# A nanobody against a helical face of an anti-sigma factor antagonist

An arginine stood out from a helix at this site, touched by two of the nanobody's loops at once, with a patch of leucines and a valine nearby. It belonged to the target, an anti-sigma factor antagonist from a Planctomycetaceae bacterium. All structures and binding outcomes described here were computed, not measured at the bench.

Target sequence: MSNESRITMQNEGDVLILEIQEPRISEGLVIEALSSELEIILQDSKYKKVLLDLHQVELMSSGMLSVLVRLYRELAERNGRFALCGVRPSVQKVFQITRLDQLFRIEPDVIYGISRLNK

Starting nanobody: QVQLVESGGGLVQAGGSLRLSCAASGFTSSTLLVGWYRQAPGKEREFVAAILWFVDITYYADSVKGRFTISRDNAKNTVYLQMNSLKPEDTAVYYCAVSSDFGADSPESYEYWGQGTQVTVSS

Numbering runs sequentially along each chain and follows no antibody scheme. Each step mutated the parent, meaning the best nanobody up to that point.

## The loops against the helix and its neighboring patch

The first step paired F54K with F102W. In CDR2, F54 lay against target V69 and R73. In CDR3, F102 nestled among target L65, T98 and L100 and made a backbone hydrogen bond to target S66. If these mutations went in, the parent was predicted to remain by far the better binder. The variant could not be placed reliably. Lysine may have been repelled by target R73, or tryptophan may have been too bulky.

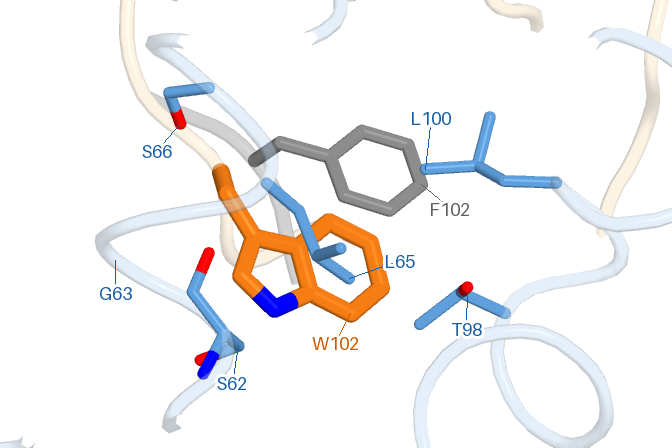
F102W laid onto the parent's pose near target L65, S66, T98 and L100, with the old side chain gray, the new one orange and target residues blue. Here and below, any dashes link polar atoms that lie close in one sampled model; a bond that most other predictions lack is treated as absent in the text.

Next came L32Y, F54I and F102L, replacing both of those phenylalanines and a CDR1 leucine that rested on target S66 and R70. The nanobody bearing them was modelled to engage the target far less tightly than the parent. No dependable pose emerged. Isoleucine and leucine kept the hydrophobic character, so ring shape may have mattered, unless the tyrosine was responsible.

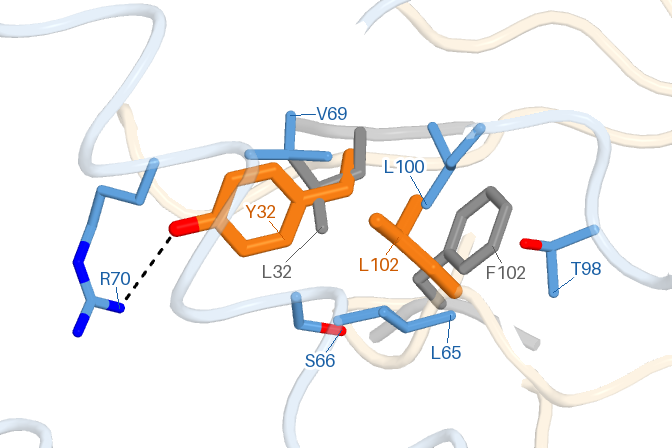
F102L and L32Y beside target L65, S66, V69, R70, T98 and L100.

I57M and Y59H altered CDR2, where I57 touched target L103, while Y59 lay across target T98 and R99 and hydrogen-bonded to that threonine's backbone. The pair rendered the nanobody much less potent in predicted binding. Its position was uncertain, but the shorter histidine might have failed to reach the backbone partner.

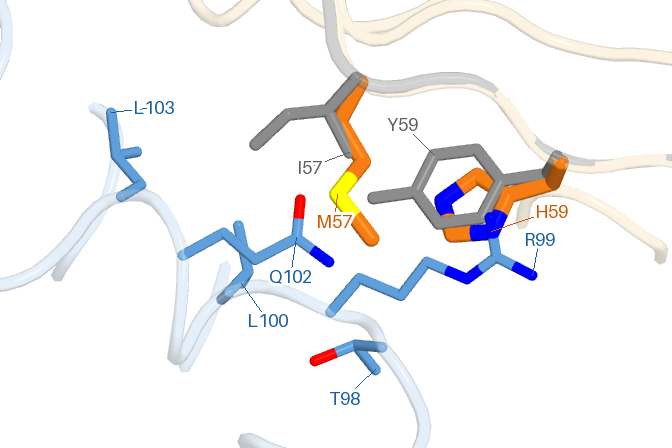
Y59H and I57M overlaid on the parent's pose, near target T98, R99 and L103.

T31I changed a residue with no steady target contact, and L32Y again replaced the leucine on target S66 and R70. Predicted affinity fell far below the parent's, and the complex had no trustworthy geometry. Both variants containing Y32 had fared badly, suggesting crowding against the helix, although tyrosine was never tried alone.

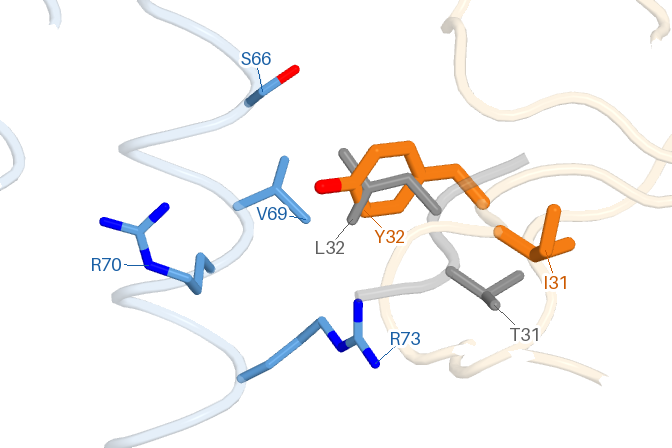
L32Y and T31I with target S66, V69, R70 and R73.

F54W enlarged the ring on target V69 and R73, while I57N put an amide in place of the isoleucine on target L103. With these adopted, the parent was still expected to bind better. The new contacts could not be established. Losing a nonpolar partner for the target leucine was one plausible cost, and fitting in an indole was another.

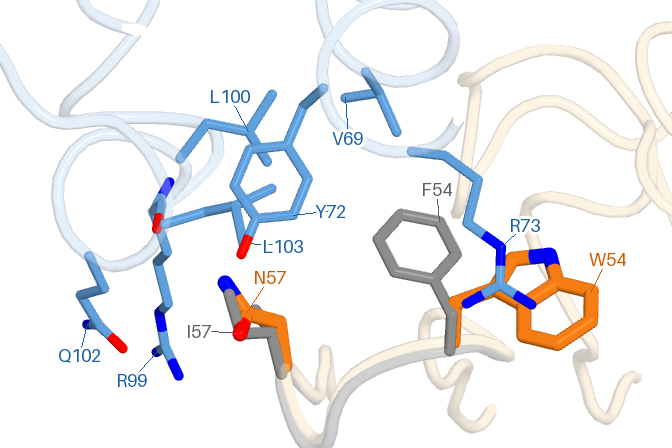
F54W and I57N laid onto the parent's pose, with target V69, Y72, R73 and L103.

In CDR3, D101E lengthened an aspartate that hydrogen-bonded to target S66, and F102N replaced the ring among target L65, T98 and L100. This variant was predicted to hold the target far less tightly than the parent did. It found no convincing pose, perhaps because a small polar amide could not cover the leucine patch.

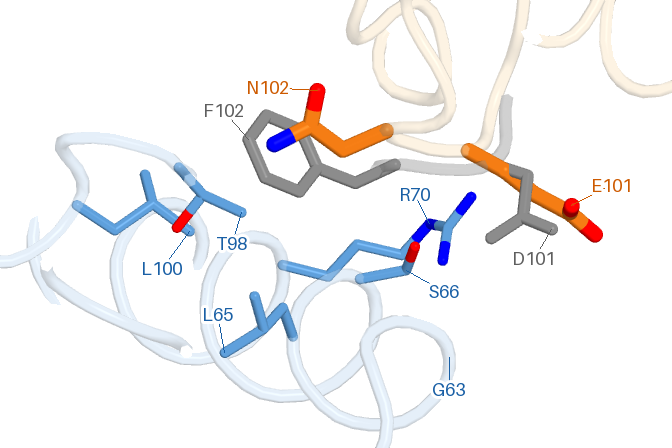
F102N and D101E superposed on the parent's pose, near target L65, S66, R70, T98 and L100.

S30D replaced a serine that only grazed target R70, and I57P replaced the contact with target L103. Together they made the nanobody a far weaker binder in the calculation. Its placement was unresolved. Proline could have distorted CDR2, though the aspartate's share could not be separated.

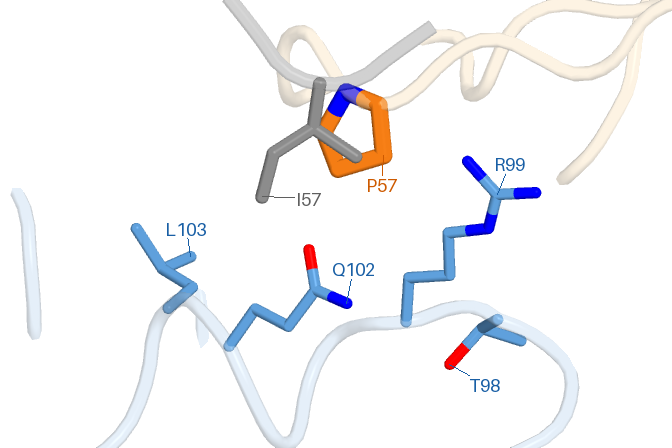
I57P beside target T98, R99, Q102 and L103.

I57R and D101E changed the residues meeting target L103 and S66, respectively. Computed affinity was greatly diminished relative to the parent, again without a reliable pose. An arginine here would have brought positive charge close to both a leucine and R99 of the target, a plausible mismatch.

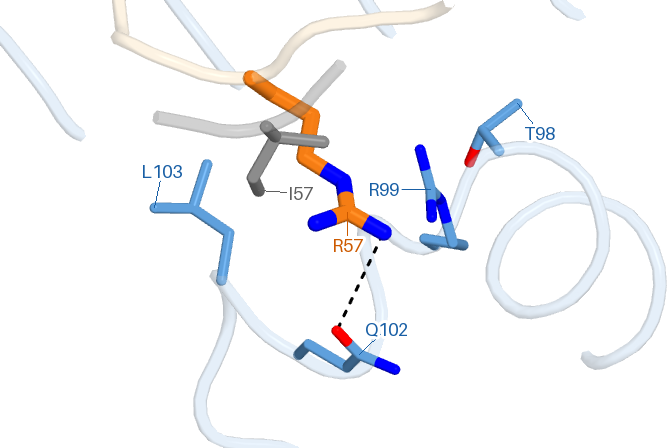
I57R with target T98, R99, Q102 and L103.

## CDR2 and the turn around target R99

The following step combined I57F, Y59W and G103A. I57 had leaned on target L103, Y59 had covered target T98 and R99, and G103 had no lasting contact. With these mutations in place, the parent was predicted to be outperformed, and the variant became the new parent.

F57 spread across target R99, Q102 and L103, and W59 kept the hydrogen bond to the backbone of target T98. A103 made no steady contact, while binder L52 gained one with target V69. The broader ring at position 57 offered a likely explanation, but no mutation was isolated.

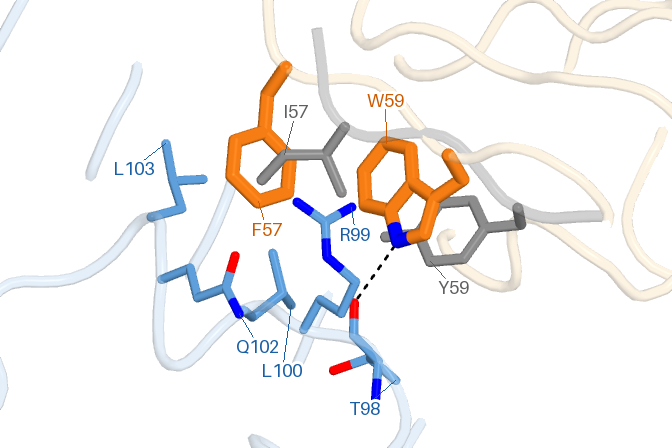
I57F and Y59W against target T98, R99, L100, Q102 and L103.

F57E and W59D then put acids in place of the ring on target R99, Q102 and L103 and the indole bonded to target T98. The resulting nanobody was modelled to bind far less tightly than its parent and could not be positioned with confidence. Any attraction to target R99 apparently failed to repay the loss of aromatic surface and a hydrogen-bond donor.

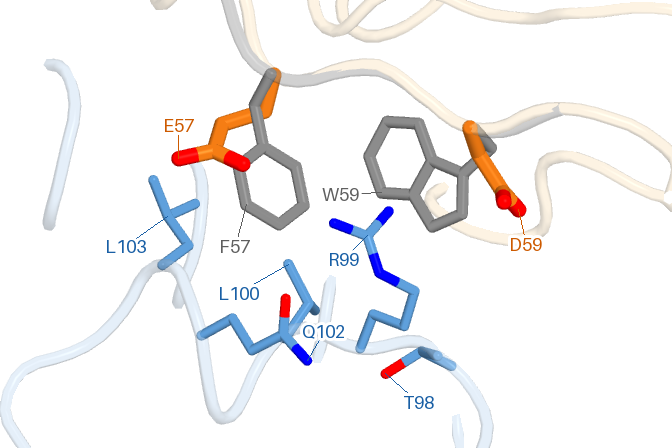
F57E and W59D laid onto the parent's pose, near target T98, R99, Q102 and L103.

## CDR1 along the target helix

S30A and L32N changed a serine that brushed target R70 and a leucine that now rested on target S66. They rendered the nanobody more potent in predicted binding, and both were carried forward.

A30 still brushed target R70, and N32 only skimmed target S66 and R70. Elsewhere, binder V55, F57 and W59 gained packing against target R73, L100 and R99, respectively. Backbone hydrogen bonds from binder S29 to target R73 and from binder F102 to target S66 disappeared. The local contacts did not explain the gain, which may have come from CDR2 settling closer.

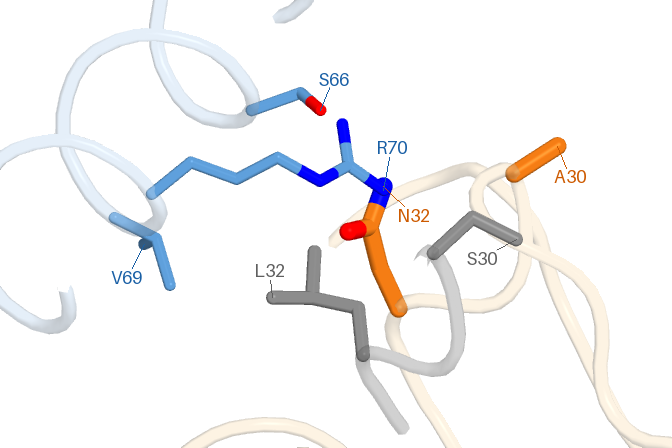
L32N and S30A beside target S66, V69 and R70.

N32L and D101L replaced two lightly engaged residues, the asparagine near target S66 and R70 and an aspartate that now just reached target S62. Predicted affinity dropped below the parent's.

L32 lay on target V69 and R70, and L101 grazed target S66. Binder S29 and T31 gained backbone hydrogen bonds to target R73, and binder F54 regained target V69. Meanwhile binder V55 left target Y72 and R73, and binder F57 left target L100. This exchange of contacts gave no clear reason for the decline.

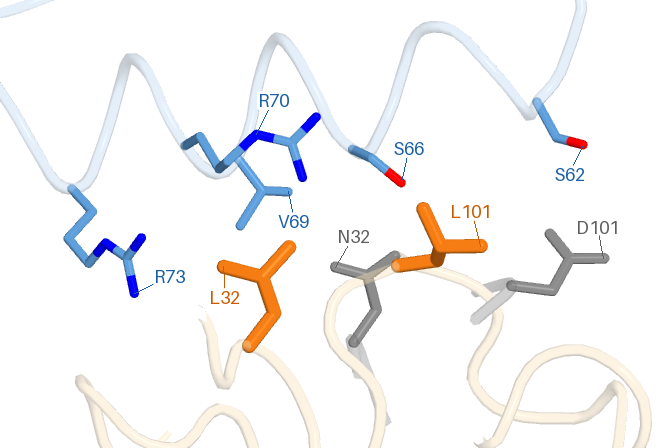
N32L and D101L with target S62, S66, V69, R70 and R73.

N32L was then paired with A104I, replacing the same lightly touching asparagine and a CDR3 alanine with no steady contact. With this pair in, the nanobody was expected to outperform the parent, and it took over that role.

The pose shifted. L32 again met target V69 and R70, with the same gains and losses elsewhere as in the previous step, while I104 found no steady partner. Binder D101 now formed a salt bridge with target R70. Since N32L had accompanied both a decline and a gain, the difference presumably lay in keeping D101, in an indirect effect of I104, or in both.

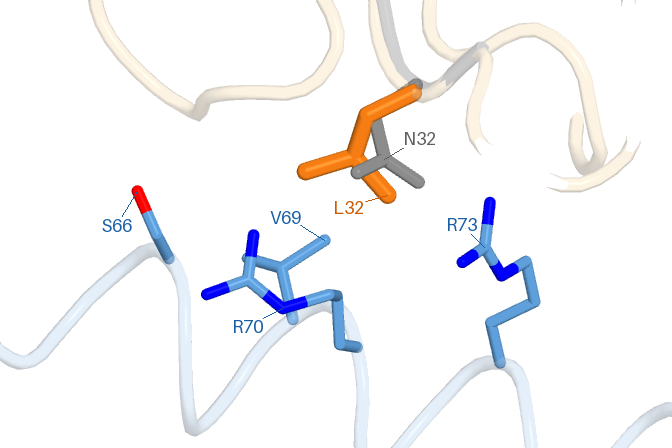
N32L near target S66, V69, R70 and R73, with the old binder laid onto the new pose.

## CDR3 and target R70

S100A and D101L changed two partners of target R70, a serine bonded to it through the backbone and the salt-bridging aspartate. The variant was predicted to engage the target about as tightly as the parent, which was kept. A100 preserved the backbone bond, which needed no hydroxyl, and L101 made only glancing contact with target S66. The salt bridge seemed to add little, as is common for ion pairs that compete with water.

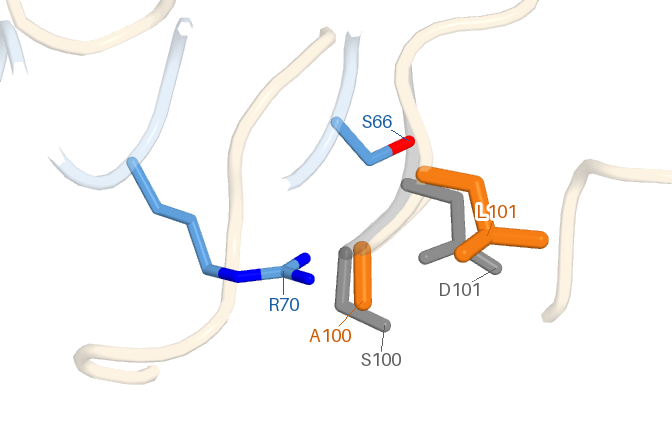
D101L and S100A beside target S66 and R70.

D101L removed that salt bridge again, now alongside S106E and S109A at serines without steady target contacts. These left the nanobody neither more nor less potent in modelled binding, so the parent stayed. L101 skimmed target S66, while E106 and A109 remained unengaged, again suggesting that the acid at position 101 was dispensable in this parent.

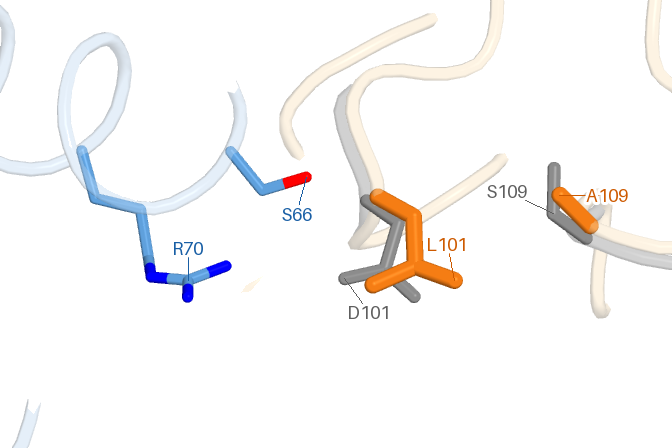
D101L and S109A, with target S66 and R70.

S100A and S106E combined changes at the serine backbone-bonded to target R70 and at one with no regular partner. Predicted affinity was essentially retained, and the parent was not replaced. A100 held the same bond and E106 made no steady contact, so neither side chain appeared to matter much.

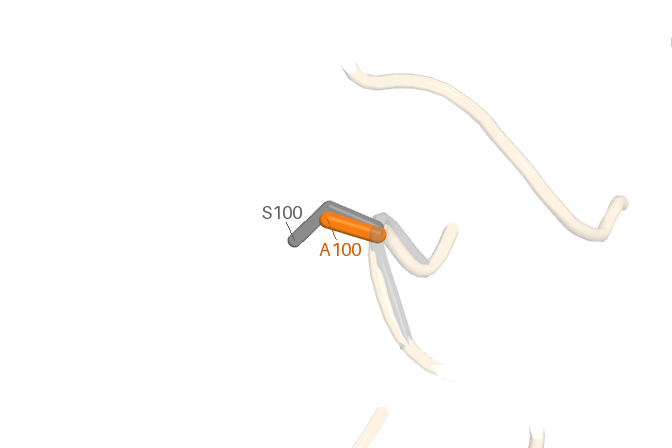
S100A, with no target residue close enough to be drawn.

## The interface as a whole

The best design came from the N32L and A104I step. It differed from the start by S30A, I57F, Y59W, G103A and A104I, position 32 having returned to leucine. It was predicted to bind far better than the starting nanobody, with moderate confidence in the modelled interface.

Final sequence: QVQLVESGGGLVQAGGSLRLSCAASGFTSATLLVGWYRQAPGKEREFVAAILWFVDFTWYADSVKGRFTISRDNAKNTVYLQMNSLKPEDTAVYYCAVSSDFAIDSPESYEYWGQGTQVTVSS

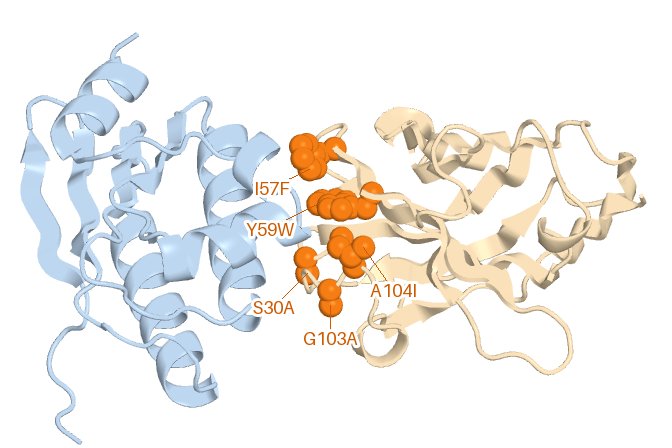
The final complex, with the target pale blue, the binder pale orange and side chains that differ from the start as orange spheres.

The predictions favored an interface carried by aromatic residues. Binder F54 lay on target V69, Y72 and R73, binder F57 on target R99, Q102 and L103, and binder F102 on target L65, S66, V69, T98 and L100. Binder position 59 suited a large aromatic able to hydrogen-bond to the backbone of target T98. Backbone hydrogen bonds completed the fit, linking binder S29 and T31 to target R73, and binder T58, S100 and F102 to target R99, R70 and S66, respectively.

Leucine and asparagine each appeared at binder position 32 in an improved design, and positions 100, 101, 106 and 109 tolerated the changes tried in the best one. Although mutations always came in groups, the predictions argued against tyrosine at 32, charged or polar residues, methionine or proline at 57, histidine or aspartate at 59, and glutamate at 101. They consistently favored keeping the binder's phenylalanines at 54 and 102.